The target was an FHA domain-containing protein from Salipaludibacillus, or possibly one domain of it. Its site combined strands bearing aromatic and charged side chains with the N-terminus, neighbouring helices and a loop rich in phenylalanine and glycine.

Target sequence: MGLDMYLIKKDLVEPDQISNEHVVLYWRKANQIHHWFVTNIQEGVDECGMFEVTFQDLTKLYHCCRSVLRQNERAPYLLPTKEGFFFGSTEYDQYFFYEIKRTKVELRNLLATFDFNKEKLYYTSWW

Starting antibody Fv: VH: QVQLVQSGAEVKKPGASVKLSCKASGFIGLSNTDSWVRQAPGQGLEWMGEINANFGRINYAQKFQGRVTITADTSTSTAYMELSSLRSEDTAVYYCAREEKSMYLTRGRLERSYSLSWGQGTLVTVSS VL: DIQMTQSPSSLSASVGDKVTITCHASQGIYNSLAWYQQKPGKAPKPLIYAASSLHSGVPSRFSGGGSGADYTLTISSLQPEDFATYYCQQEYGIPWTFGQGTKVEIK

In silico complex, binder last:
């Protein structure tokens, strides 16, 4: 069991099952990324809700990741780690930065290819 | 729910390798993790490693790092575990387990379902 | 590695007894603890996840508790089908280590 995090493409036609083909991005125990979503998208609410994210939102996250990779000492200020049940390590170590690099690459691809005019993206977590 | 069927018993000599399979049938969740756990005769349980094939995540117990390789084929819903450089102390029943998480939306609420299933086990005997 | 130590290693009990098994982790694990039941020749059966949450289909006589490094599995009224070996497992730090097991036997 552990913190799973998803960006999901879905038109909200209810009831509907969410499947892995709807998952656009996935993280596990990336607590610094989860904290960014809780703070910037979810207004501090961390109750496993479903929150729409925009092109502009993800562009901001992309630039945060890019800035942290260019100047690693900015990590605690731009993408601080967050403690929580199942959230994993809060160390600013090689695994932290490797996850940031993966997130940057995946967000760049998503921002270049996803049609935000046709479909909506939602952030949700499971912990 | 999900049923896991493992490959048949194996008899191996020291120094050989074994590759076991674990095929899932039934519903495929939003995300799932396949784990491998072994149990030597009369002994407790020992976690070896895991894979989330849909999202490319693999973890190994350090004890088995370098000897174990866990893979999966998502098109056949089958996980594999290969253990190399076998020794007599590797004689055990090898289990696979699958954790599945599913979500669906009902009346504006996100509903969740969690399941954990184990395969029947595969006996691997290592003897000269 | 996080070491998991169960107590007792075995116990004898009668049908209807309350049974409590403890599991001690070598460090705090933030409720990342599972319990399993295993009968001879069978795969482990999941009972509890997240220290206190019951898996689907598990009878309500099973309950989990504890926090930090110390956790319990309780069977409120032992039934004939509950004679088995029980294992705890931590899910906080890789490798996801198990306790050594507790065998529950008929008195």
């Amino acid at each position: 069991m552990g913190l799973d995090m998803y960006l999901i493409k879905k038109d909200l036609v209810e009831p509907d099952q969410i499947s892995n083909e709807h998952v656009v991005l996935y993280w596990r125990k990336a607590n610094q990324i989860h904290h960014w979503f809780v703070t910037n998208i979810q207004e501090g609410v961390d109750e496993c809700g479903m929150f729409e994210v925009t092109f502009q939102d993800l562009t901001k996250l992309y630039h945060c990741c890019r800035s942290v990779l260019r100047q690693n000492e900015r990590a605690p200020y731009l993408l601080p780690t967050k403690e929580g049940f199942f959230f994993g390590s809060t160390e600013y170590d090689q695994y932290f930065f490797y996850e940031i690099k993966r997130t940057k690459v995946e967000l760049r691809n998503l921002l270049a290819t996803f049609d935000f005019n046709k479909e909506k993206l939602y952030y949700t977590s499971w912990w | 729910q999900v049923q896991l069927v493992q490959s048949g018993a194996e008899v191996k000599k020291p120094g050989a390798s074994v590759k076991l399979s674990c095929k899932a049938s039934g519903f495929i969740g939003l995300s799932n993790t396949d784990s491998w756990v072994r149990q030597a005769p009369g002994q407790g349980l020992e976690w070896m490693g895991e894979i989330n094939a849909n999202f490319g995540r693999i973890n190994y117990a350090q004890k088995f790092q370098g000897r174990v390789t866990i893979t999966a084929d998502t098109s056949t819903s089958t996980a594999y575990m290969e253990l190399s450089s076998l020794r007599s102390e590797d004689t055990a029943v090898y289990y696979c387990a699958r954790e599945e998480k599913s979500m669906y939306l009902t009346r504006g609420r996100l509903e969740r379902s969690y399941s954990l299933s184990w395969g029947q086990g595969t006996l691997v005997t290592v003897s000269s | 590695d996080i070491q998991m130590t169960q107590s007792p290693s075995s116990l004898s009990a009668s049908v209807g007894d309350k049974v409590t098994i403890t599991c001690h982790a070598s460090q705090g694990i933030y409720n990342s603890l599972a319990w399993y039941q295993q009968k001879p020749g069978k795969a482990p059966k999941p009972l509890i996840y997240a220290a206190s949450s019951l898996h689907s289909g598990v009878p309500s006589r099973f309950s989990g508790g504890g926090s930090g490094a110390d956790y319990t599995l309780t069977i409120s009224s032992l039934q004939p089908e509950d004679f088995a070996t029980y294992y705890c497992q931590q899910e906080y730090g890789i490798p996801w280590t198990f306790g050594q097991g507790t065998k529950v036997e008929i008195k």

Nothing here was measured experimentally; both the structures and the effects on binding were computational predictions. Residues are numbered sequentially along each chain, with the antibody's marked VH or VL.

The first design combined VH L30I and R112I. VH Leu30 lay against target Tyr6, Ile18, Ser19 and Val23, while VH Arg112 touched target Trp126 and Cys48, hydrogen-bonding to the latter's backbone. Set against the parent sequence, predicted affinity came out behind, and both swaps were dropped. VH Ile30 traded target Tyr6 and Val23 for Asn20, and VH Ile112 kept only Trp126. Either loss could have been responsible.

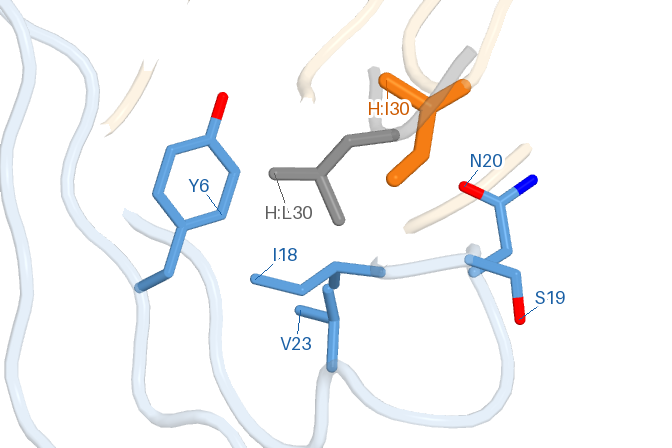
VH L30I, with the old side chain in gray, the new one in orange, and target Tyr6, Ile18, Ser19, Asn20 and Val23 in blue. These views use one predicted model apiece and draw its polar contacts as dashes; some don't hold up in repeat predictions, and the text doesn't count them.

VH L105R replaced a CDR-H3 leucine that touched target Leu12 and shared a backbone hydrogen bond with Asp16. The target was predicted to be held about as tightly, so the parent sequence stayed. Arginine kept the backbone bond and formed a salt bridge with target Glu14, which perhaps just repaid the lost hydrophobic contact.

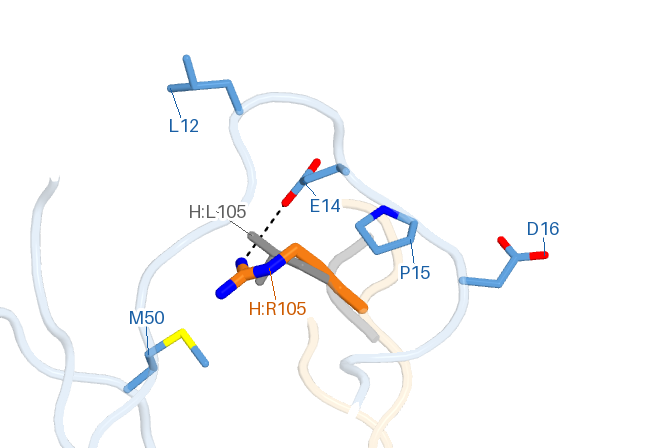
VH L105R beside target Leu12, Glu14 and Asp16.

VH S102R and S113M enlarged serines that only grazed the target, the former at Gln17 and Trp126, the latter at Trp126. With both in place, computed affinity held, and neither was kept. The longer side chains still scarcely engaged the target, although VH Arg112 gained a hydrogen bond to target Thr124.

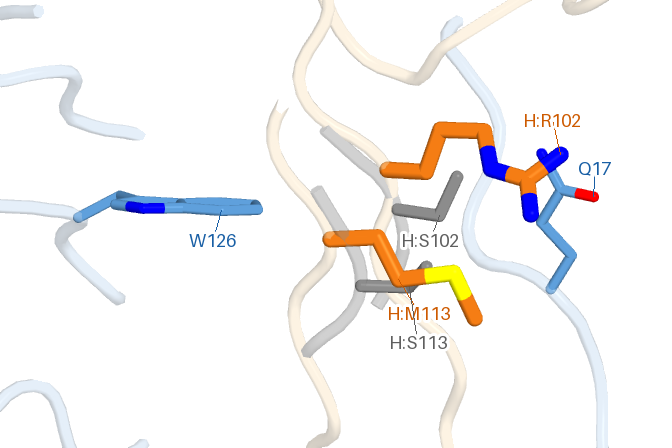
VH S102R and S113M near target Gln17 and Trp126.

VH R57Y removed a CDR-H2 arginine that contacted target Tyr26, bonded to its backbone and paired with target Glu99, but also pressed against the positive Arg102. Predicted affinity stayed about the same, and arginine remained. The tyrosine rested on target Tyr26 and Arg28; relief from charge repulsion may have offset the lost polar bonds.

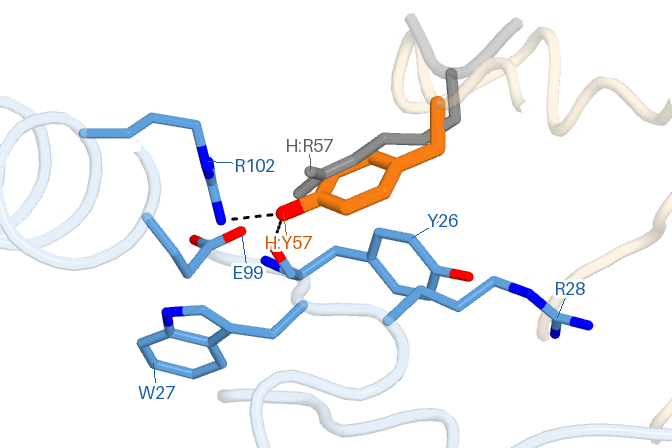
VH R57Y among target Tyr26, Arg28, Glu99 and Arg102.

The next design paired VH S31V with F55R. VH Ser31 hydrogen-bonded to target Tyr6, and VH Phe55 covered target Asn20, Val23 and Tyr26. Modelled binding moved downward, and the pair was discarded. Valine touched target Tyr6 and Tyr26 but had no hydroxyl to offer. Arginine kept Tyr26 and bonded to the Val23 backbone, while nearby VH Arg57 lost its packing. Removing the ring from a largely nonpolar patch was a plausible cause, though neither swap was tested alone.

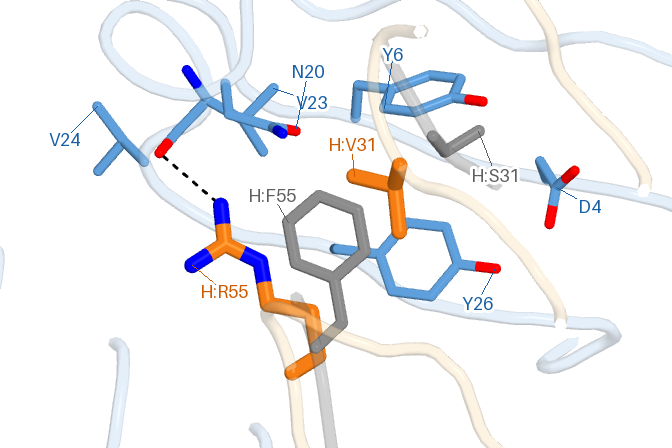
VH F55R and S31V with target Tyr6, Asn20, Val23 and Tyr26.

VH R112K shortened the basic residue beside target Cys48 and Trp126. It made no real difference to predicted complex formation and was not adopted. Lysine still touched Trp126 and bonded to the backbones of target Cys48 and Ser125, apparently doing much the same job as arginine.

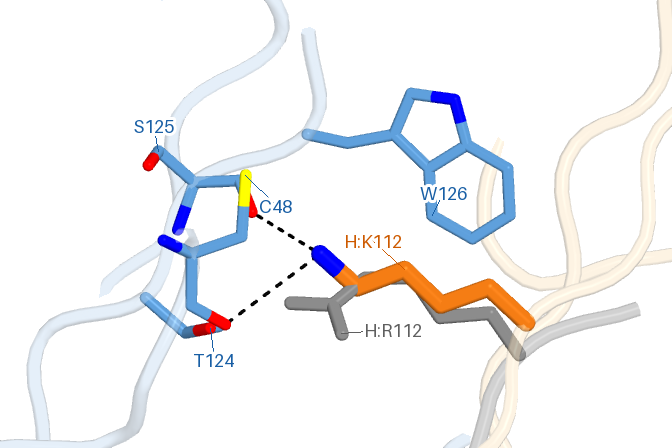
VH R112K beside target Cys48, Ser125 and Trp126.

VH M103F came with Y114V. VH Met103 nestled among target Tyr6, Ile18, Thr124 and Trp126, pairing its backbone with Ile18, and VH Tyr114 lay on target Met1. This design fell behind the parent sequence in predicted affinity and was set aside. It could not be placed reliably on the target, so contacts offered no explanation. A rigid ring might have fitted poorly where flexible methionine had sat, but that was conjecture.

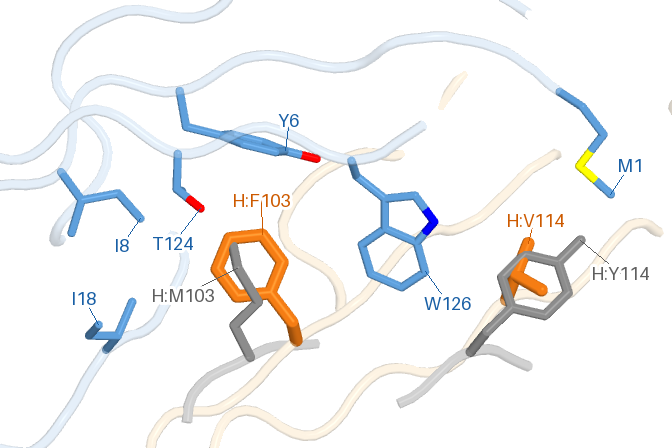
VH M103F and Y114V with target Met1, Tyr6, Ile18 and Trp126.

VL A50V enlarged a CDR-L2 alanine that touched target Phe86. The expected grip on the target was about equal, so alanine stayed. Valine reached target Met1 as well as Phe86, while VH Met103 slipped off target Tyr6, possibly an even trade.

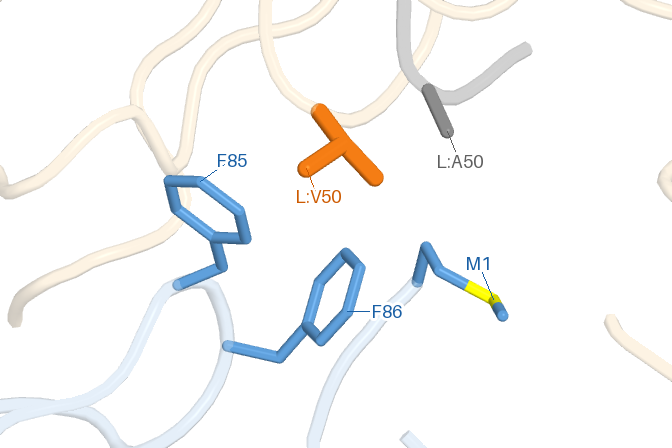
VL A50V near target Met1, Phe85 and Phe86.

VH Y104P put proline in place of a tyrosine resting on target Gln17. Computed affinity held steady, and the parent sequence was retained. Proline made no lasting contact, hydrogen bonds from VH Ser31 and Met103 disappeared, and VH Leu30 left target Ile18, while VH Phe55 gained target Tyr6. The contacts did not explain why these losses cost so little.

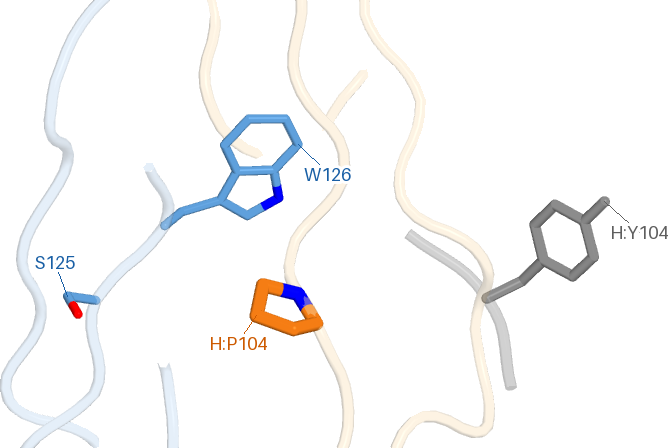
VH Y104P near target Ser125 and Trp126, with the old binder laid onto the new pose.

VH K101S was tried with VL Y92A. The lysine formed a salt bridge with target Asp4, bonded to the Gly2 backbone and touched Trp126, albeit close to Arg28; the tyrosine merely brushed target Lys29. Predicted affinity went down, and neither swap survived. Both small replacements made only glancing contact, and VH Ser31 lost its hydrogen bond. Losing the lysine's interactions seemed the likelier cause, although the pairing left that unproven.

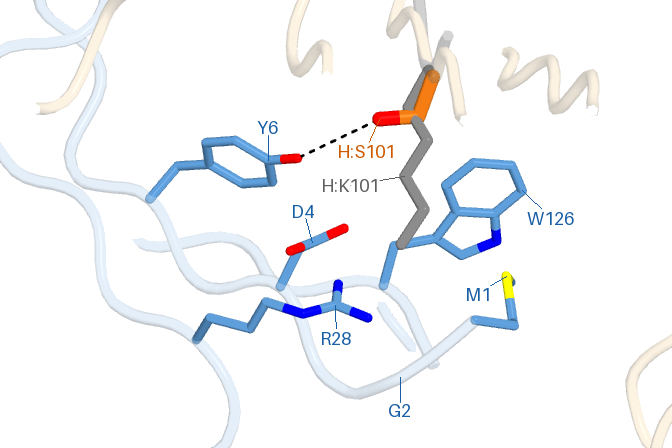
VH K101S with target Gly2, Asp4, Arg28 and Trp126.

VL S32E and W96Y changed a CDR-L1 serine lying against target Phe86 and a CDR-L3 tryptophan that hardly reached target Lys29. Modelled binding moved upward, and this design became the parent sequence. VL Glu32 kept Phe86 and formed a salt bridge with Lys29, whereas VL Tyr96 only skimmed target Arg28. Nearby, VL Asn31 gained Phe86 and the VL Tyr92 backbone bonded to Lys29, though VH Arg112 lost its bond to target Cys48. The new charge pair was the most evident explanation, but the credit belonged to both swaps together.

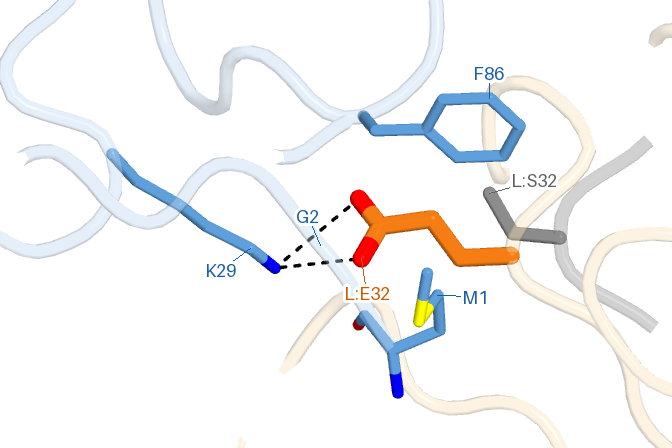
VL S32E beside target Lys29 and Phe86.

On that background came VH L30F with VL Y92R. The leucine now touched target Tyr6, Ile18 and Val23, and the tyrosine lay on target Gly88 while its backbone bonded to Lys29. The predicted consequence was a loss of binding, so both were rejected. Phenylalanine added target Ser19 and Asn20, but neighbouring VH Ser31 lost Tyr6. Arginine bonded to the Gly88 backbone instead of Lys29, and a positive charge near that target lysine may have been unwelcome.

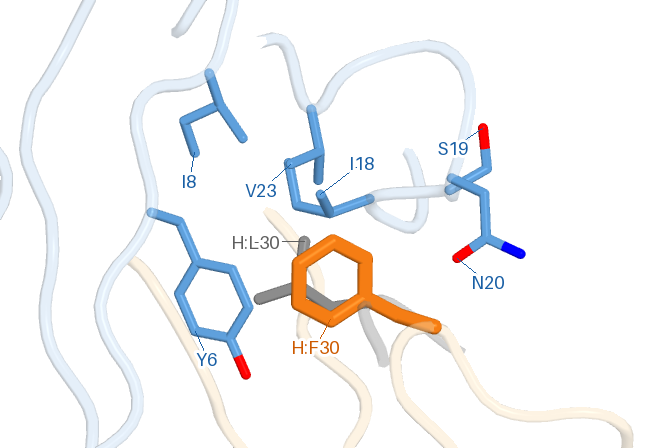
VH L30F among target Tyr6, Ile18, Ser19, Asn20 and Val23.

VH S31D placed an acid where serine hydrogen-bonded to target Tyr6. Computed affinity came out even with the parent sequence, which was kept. Aspartate preserved the bond but sat near the negative target Asp4, and VH Arg57 shifted from target Glu99 toward Arg28. These seemingly unfavourable changes did not account for the neutral result.

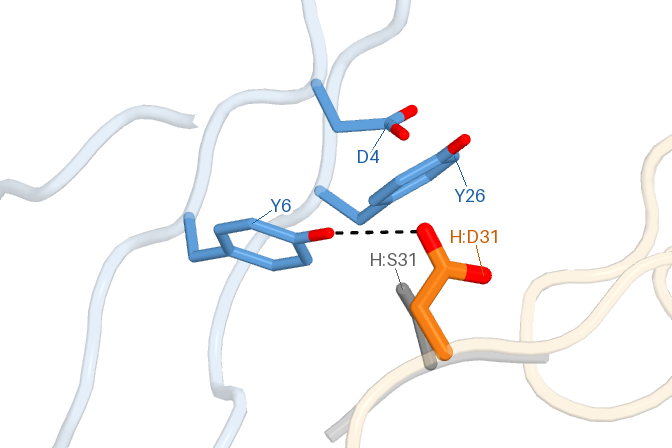
VH S31D near target Asp4, Tyr6 and Tyr26.

VH R112L replaced an arginine that by now simply leaned on target Cys48 and Trp126. The target was predicted to be held more tightly, and the swap entered the parent sequence. Leucine touched only Trp126, but contacts shifted elsewhere: the VH Gly56 backbone bonded to target Tyr98 and VH Arg57 to the target Arg28 backbone, while CDR-H1 loosened from target Tyr6. An uncharged side chain probably suited the tryptophan once arginine's hydrogen bond was gone. The earlier isoleucine was no direct comparison, having a different shape, a companion swap and a parent sequence that still made that bond.

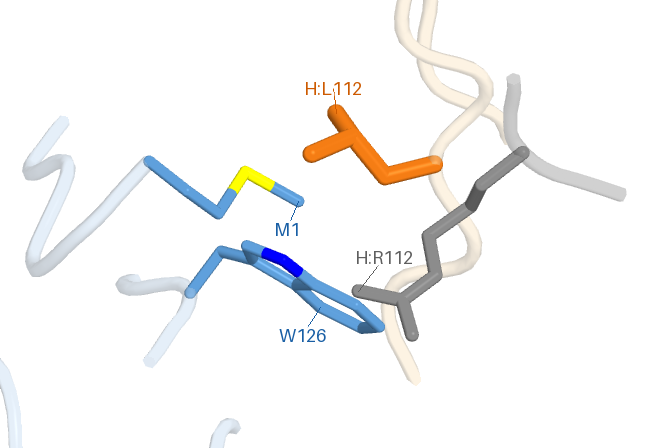
VH R112L with target Met1 and Trp126, the old binder superimposed on the new pose.

VH L30F was then tried alone, replacing a leucine now against target Ile18, Ser19 and Asn20. Predicted affinity held, and leucine stayed. Phenylalanine exchanged Ile18 for target Tyr6 and Val23, and its backbone bonded to Asn20. This tolerance pointed toward VL Y92R as the earlier liability, although the background had since changed.

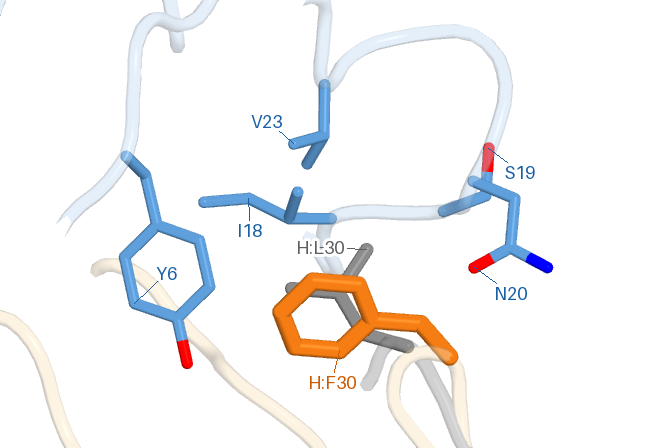
VH L30F beside target Tyr6, Ile18, Asn20 and Val23.

The best design carried VH R112L with VL S32E and W96Y. Its predicted binding was far better than the starting antibody's, with moderate confidence in the modelled interface.

Final sequence: VH: QVQLVQSGAEVKKPGASVKLSCKASGFIGLSNTDSWVRQAPGQGLEWMGEINANFGRINYAQKFQGRVTITADTSTSTAYMELSSLRSEDTAVYYCAREEKSMYLTRGRLELSYSLSWGQGTLVTVSS VL: DIQMTQSPSSLSASVGDKVTITCHASQGIYNELAWYQQKPGKAPKPLIYAASSLHSGVPSRFSGGGSGADYTLTISSLQPEDFATYYCQQEYGIPYTFGQGTKVEIK

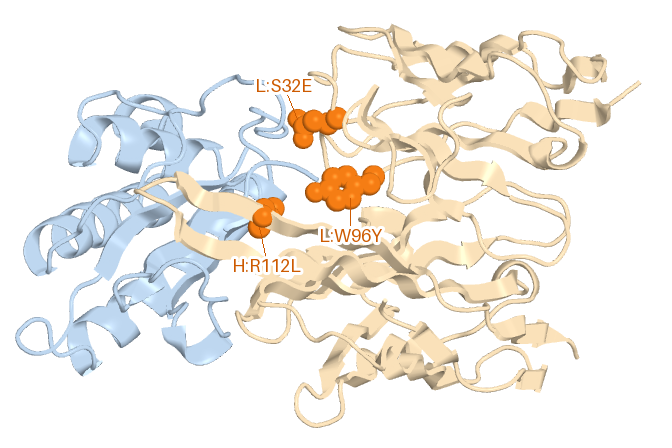
The final complex, with the target in pale blue, the binder in pale orange and the side chains changed from the start as orange spheres.

For this target, the predictions favoured complementary charges set among hydrophobic contacts. An acid at VL 32, introduced alongside VL Tyr96, met target Lys29, while VH Lys101 met target Asp4 and VH Glu99 met target Arg28. Leucine at VH 112 suited target Trp126, the only gain traced to a single swap. The favoured design also kept flexible VH Met103 against target Tyr6 and Ile18, aromatic VH Phe55 on target Val23 and Tyr26, VH Tyr114 on target Met1, and CDR-L1 along the target's phenylalanine-rich loop.

The predictions argued against shrinking VH Lys101 or Tyr114, putting a ring at VH 103, or placing arginine at VH 55 or VL 92, though each warning came from paired swaps. Extra bulk at the fringe, as at VH 102 and 113, brought no predicted benefit.